Design review of a nanobody against a bacterial RusA family crossover junction endodeoxyribonuclease

Target sequence: MKITLPWVDPSLNPNRTKGMHWASTSSKRAKRKADARMLTLQAMRQQGYTTPPGALALDVTFVQPDKRRRDRDNLLASLKHDLDGISQALGVDDQHFEPVTIRREYGGKPGAVIVVIS

Starting nanobody sequence: EVQLVESGGGLVQAGGSLRLSCAASGFTVSDNYMGWYRQAPGKQRVVVASIYFFGFIFYANSVKGRFTISRDNAKNTVYLQMNSLKPEDTAVYYCARERVVGGSWEYSWGQGTQVTVSS

The site lay mainly on a helical surface of the target, from K31 to R45, with the loop residue P6 alongside. Hydrophobic M38, L39 and L41 sat among polar groups such as D35, Q42 and R45. Numbering is sequential along each chain and follows no antibody scheme.

All structures and effects here came from comparing computed models, and none was measured. Each mutant was made from, and judged against, the best design at that point, called the template.

Y33L replaced a CDR1 tyrosine that rested against the target's M38. The mutant was expected to bind more weakly than the template. It could not be placed reliably on the target, so a need for the flat ring was only an inference.

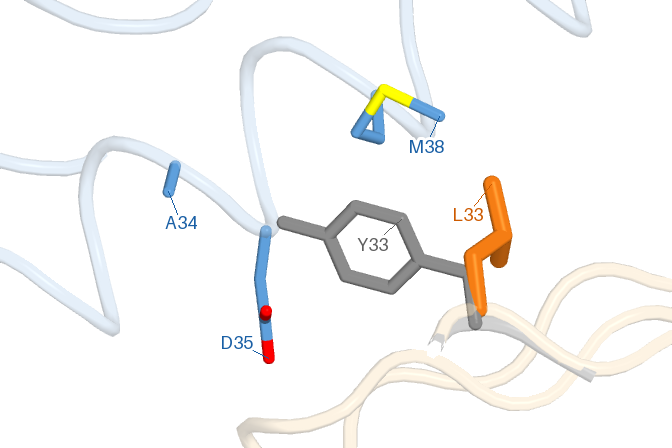
Y33L laid onto the template's pose near target A34, D35 and M38, with the old side chain gray, the new one orange and target residues blue. Here and below, any dashes link polar atoms that lie close in one sampled model; the text goes by what most predictions agree on, which may be fewer bonds.

I57V shortened a CDR2 residue that only grazed the target's T4 and L39. Recognition was predicted to continue essentially unaltered, and the template was kept. Valine still brushed L39, while the neighboring binder residue F56 lost contact with target D82. The missing methyl group apparently mattered little at this margin.

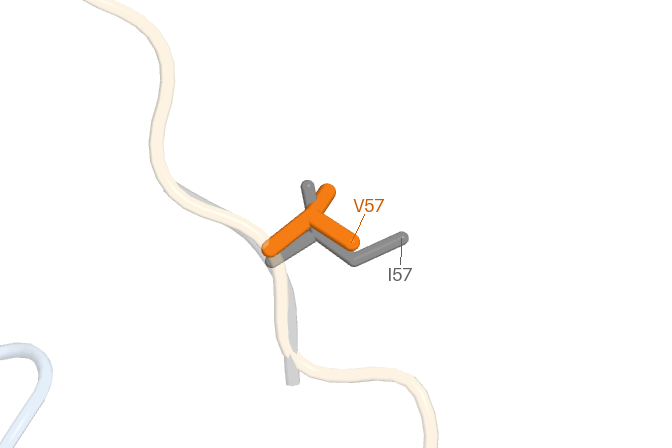
I57V, with no target residue close enough to be drawn.

Y107S changed a CDR3 tyrosine that hydrogen-bonded to the target's R45. The mutation probably impaired binding, according to the prediction. No dependable binding geometry emerged. Serine also has a hydroxyl, but was presumably too short to carry it to the arginine.

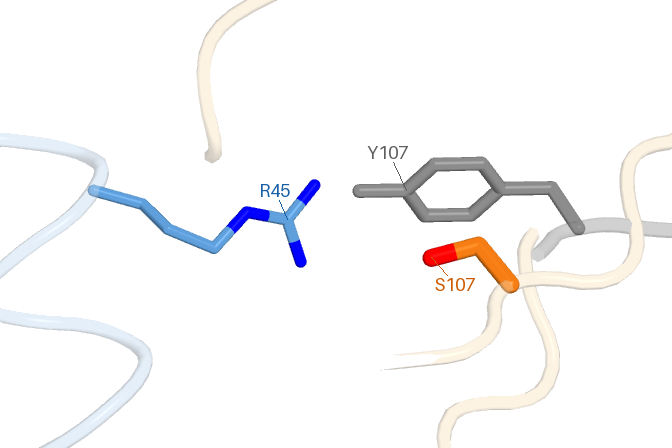
Y107S beside target R45.

F56Y added a hydroxyl to a CDR2 ring lying against the target's L5, P6, R32, D35, A36, L39 and D82. For predicted binding this was beneficial, and the mutant became the template. Tyrosine kept those contacts except L39 and formed hydrogen bonds to R32 and D82. A ring with a polar tip plausibly suited this partly charged patch.

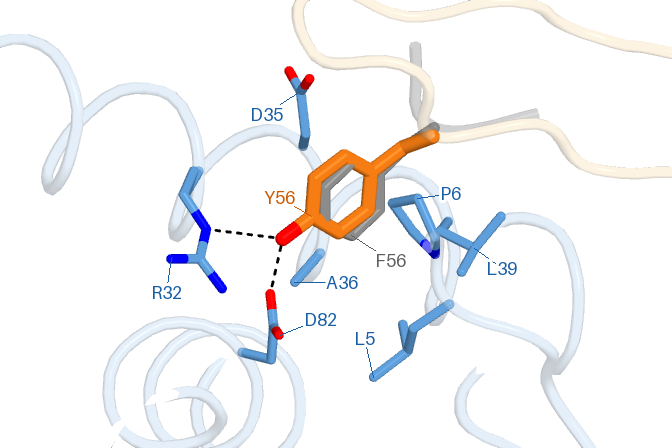
F56Y among target L5, P6, R32, D35, A36, L39 and D82.

F54S replaced a CDR2 phenylalanine that leaned on the target's K28, K31 and R32 and hydrogen-bonded through its backbone to D35. The predicted outcome was a gain of affinity, and the mutation was carried forward. Serine retained the K31 contact and the backbone bond, and added a side-chain hydrogen bond to D35. A small donor likely fitted these charged surroundings better than a hydrophobic ring.

The wider interface also shifted. Binder Y33 gained a hydrogen bond to the backbone of target A34, which binder F53 now touched. Target Q42 gained a hydrogen bond with binder Y52, while losing its bonds to binder Y37 and S50 and its contact with V47.

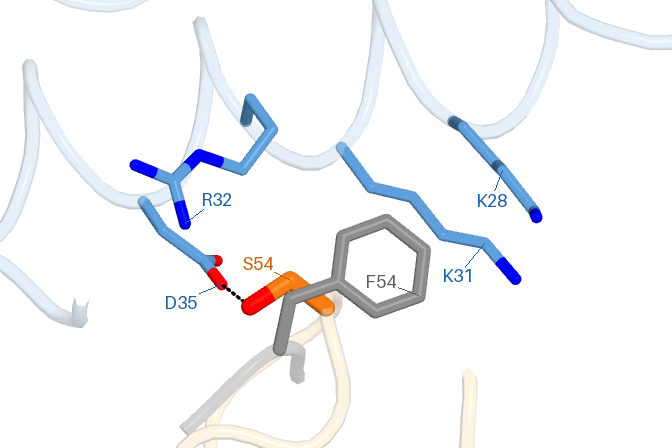
F54S with target K28, K31, R32 and D35.

V100W enlarged a CDR3 residue that touched the target's M38 and L41 in the template. This mutant was expected to bind more tightly, and it became the new template. Tryptophan lay against L41 alone. Its broad ring may have covered the leucine better, but the contacts did not by themselves explain the gain.

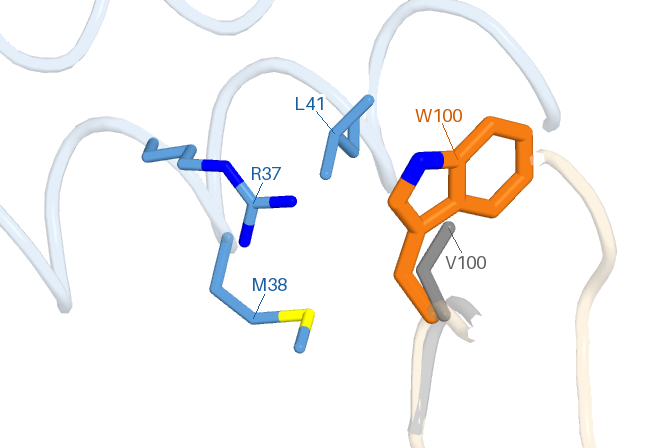
V100W near target R37, M38 and L41.

S54G removed the side chain of the CDR2 serine that touched target K31 and hydrogen-bonded to D35. Recognition was predicted to deteriorate sharply. The nanobody's placement became uncertain. Glycine could offer no hydroxyl to D35, and its flexibility may also have loosened the loop.

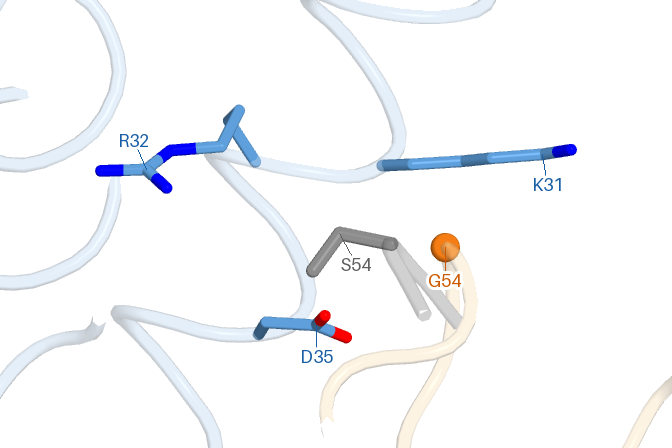
S54G laid onto the template's pose, with target K31, R32 and D35.

Y56V exchanged the CDR2 tyrosine, by then resting on the target's P6 and L39, for a small branched residue. In the prediction, this severely impaired binding. No trustworthy complex was obtained. Valine probably lacked the reach and the flat face with which aromatic rings often meet proline.

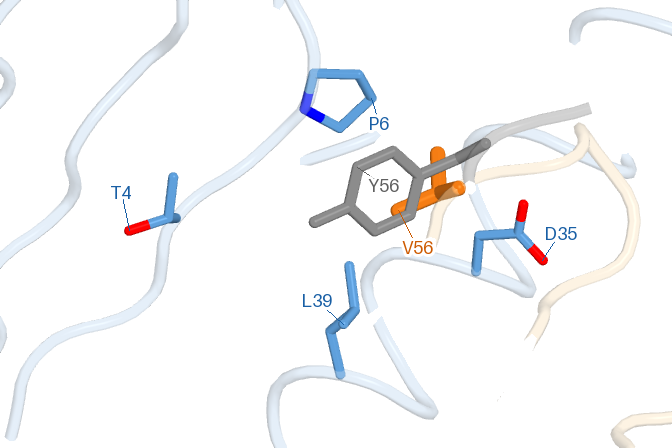
Y56V with target T4, P6, D35 and L39.

Y33F took the hydroxyl off the CDR1 tyrosine, which at this stage touched target M38 and hydrogen-bonded to the backbone of A34 and D35 and to the D35 side chain. For modelled binding the mutation was beneficial, and it entered the template. Phenylalanine lay against target M38 and Q42. Binder Y52 traded its contact with target D35 for M38, binder F53 gained contact with both, and binder E98 lost a hydrogen bond to target Q42.

Together with the leucine result on an earlier template, this suggested that the ring was the useful part. A buried hydroxyl must give up its bonds to water, so its new ones may bring little net benefit.

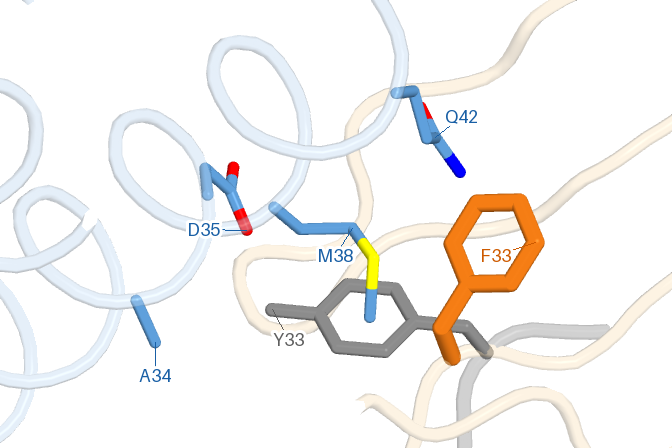
Y33F beside target A34, D35, M38 and Q42.

S30R put a long, positive side chain at a CDR1 position that only skimmed the target's K31. The predicted outcome was a loss of affinity. Arginine likewise made only glancing contact with K31. Repulsion between like charges was a possible cause, though the contacts showed no clear difference.

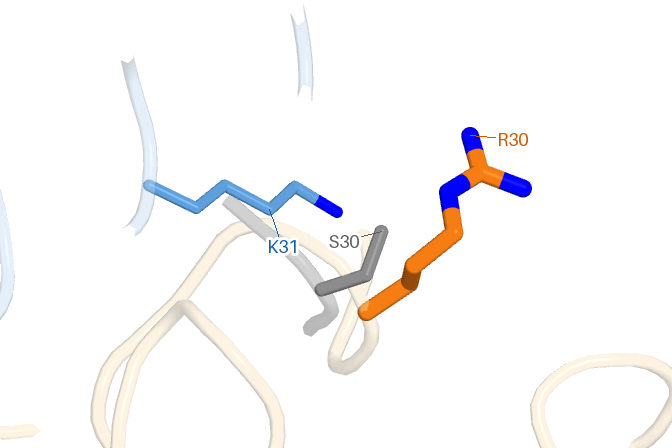
S30R next to target K31.

Y56I replaced the CDR2 tyrosine, whose packing partner in this template was target P6. The mutant was expected to bind far more weakly. It had no well-defined position on the target. As with valine, a branched aliphatic group seemed a poor substitute for the ring, even though the tyrosine's earlier hydrogen bonds were no longer seen in the template.

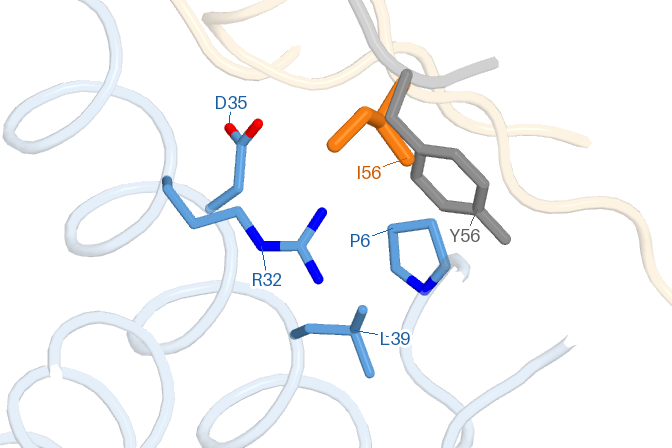
Y56I with target P6, R32, D35 and L39.

W105D put a short acid in place of the CDR3 tryptophan that spanned the target's M38, L41, Q42 and R45. Modelled recognition deteriorated greatly. Aspartate formed a salt bridge with R45 but kept none of that packing. Elsewhere, binder Y52 shifted its packing from target Q42 to D35, binder E98 met target M38, and binder W100 met target R37. Binder F53 and S54 lost their packing against target D35 and K31, respectively. The charge pair apparently could not repay the loss of a broad hydrophobic contact.

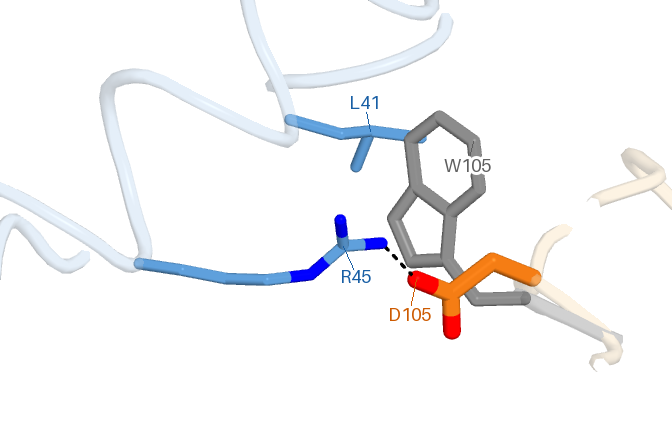
W105D with the template laid onto the new pose, showing target L41 and R45.

W105E substituted a longer acid for the same tryptophan over target M38, L41, Q42 and R45. It was predicted to impair binding severely. Glutamate made the salt bridge to R45 and also reached L41. The surrounding shifts matched those with aspartate, except that binder F53 stayed against target D35. Both acids thus pointed to a need for a large nonpolar surface here.

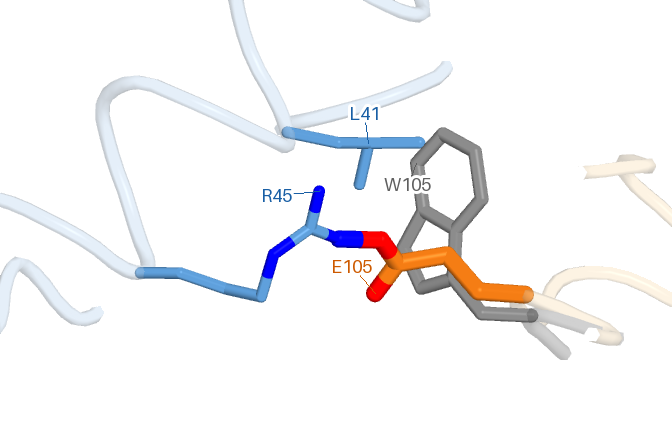
W105E with the template laid onto the new pose, showing target L41 and R45.

W100M swapped the CDR3 tryptophan on target L41 for a flexible hydrophobic chain. For predicted binding this was strongly detrimental. The complex could not be modelled with confidence. Since valine had also fared worse than tryptophan, the size or rigidity of the ring probably counted beyond hydrophobicity alone.

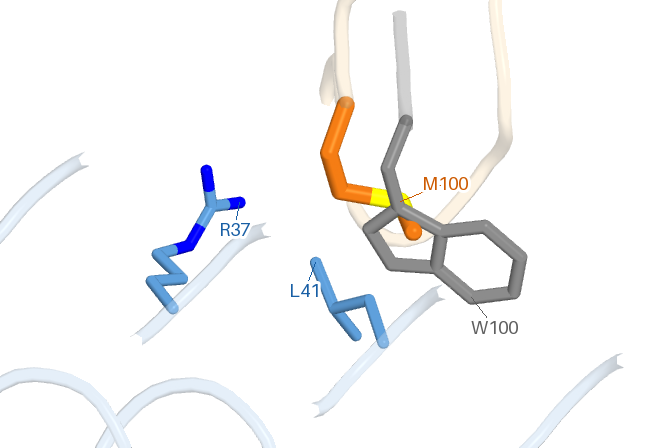
W100M near target R37 and L41.

Y52I changed a CDR2 tyrosine that lay across the target's M38, L39 and Q42 and hydrogen-bonded to Q42. The predicted outcome was a large loss of affinity. No reliable arrangement was found. Isoleucine lacked both the ring and the hydroxyl, and this mutant could not tell which mattered more.

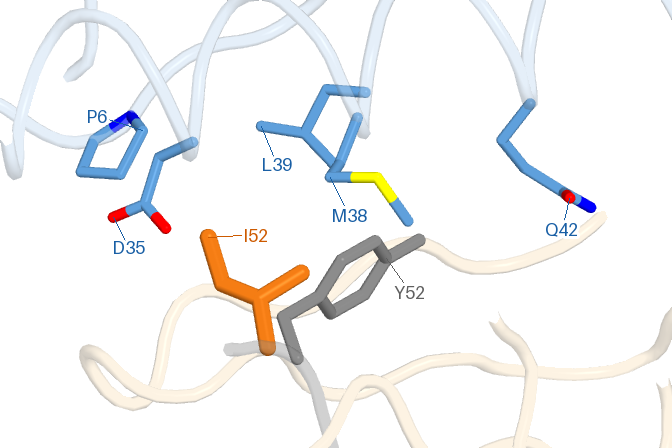
Y52I among target P6, D35, M38, L39 and Q42.

S54N placed an amide at the CDR2 serine that touched target K31 and bonded to D35 through both backbone and side chain. The mutant was expected to bind much more weakly than the template. Its position on the target was left unresolved. Asparagine can donate hydrogen bonds too, so serine's advantage over it, glycine and phenylalanine suggested a need for a donor of just the right length.

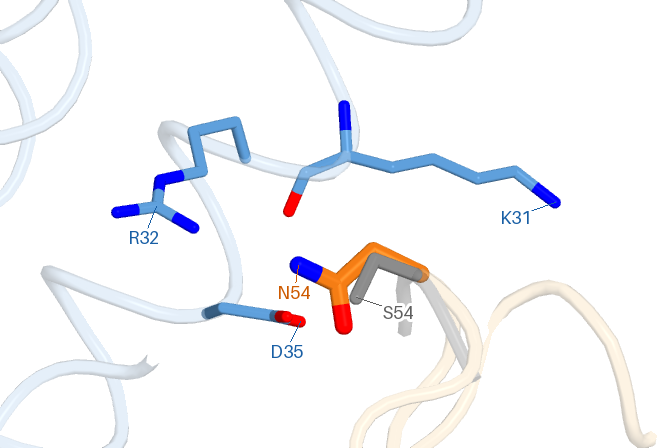
S54N laid onto the template's pose, with target K31, R32 and D35.

The best design carried Y33F, F54S, F56Y and V100W. It was predicted to bind far better than the starting nanobody, with a confidently modelled interface.

Final sequence: EVQLVESGGGLVQAGGSLRLSCAASGFTVSDNFMGWYRQAPGKQRVVVASIYFSGYIFYANSVKGRFTISRDNAKNTVYLQMNSLKPEDTAVYYCARERWVGGSWEYSWGQGTQVTVSS

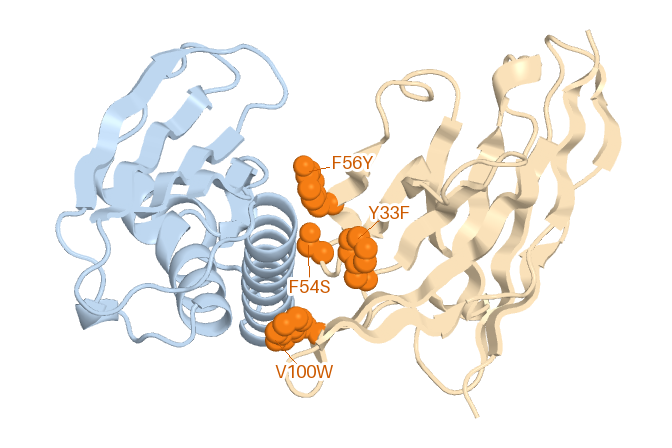
The whole final complex, with the target pale blue, the binder pale orange and the side chains changed by Y33F, F54S, F56Y and V100W as orange spheres.

Overall, the predictions favored aromatic side chains along the target's helical surface. Binder F33, Y52 and F53 gathered around target M38, binder W100 covered target L41, and binder W105 stretched from target M38 to R45. Phenylalanine was preferred at binder position 33, and tyrosine at 56, beside target P6. The role of F53 rested on contacts alone, since it was never mutated. The favored polar contacts depended on reach: a small serine at binder position 54 for target D35, and tyrosines at 52 and 107 for target Q42 and R45.

The predictions argued against aliphatic replacements for the rings at binder positions 33, 52, 56 and 100, against shortening 107 to serine, and against either removing or enlarging the side chain at 54. They also disfavored arginine at binder position 30, near target K31, and giving up binder W105 for a salt bridge.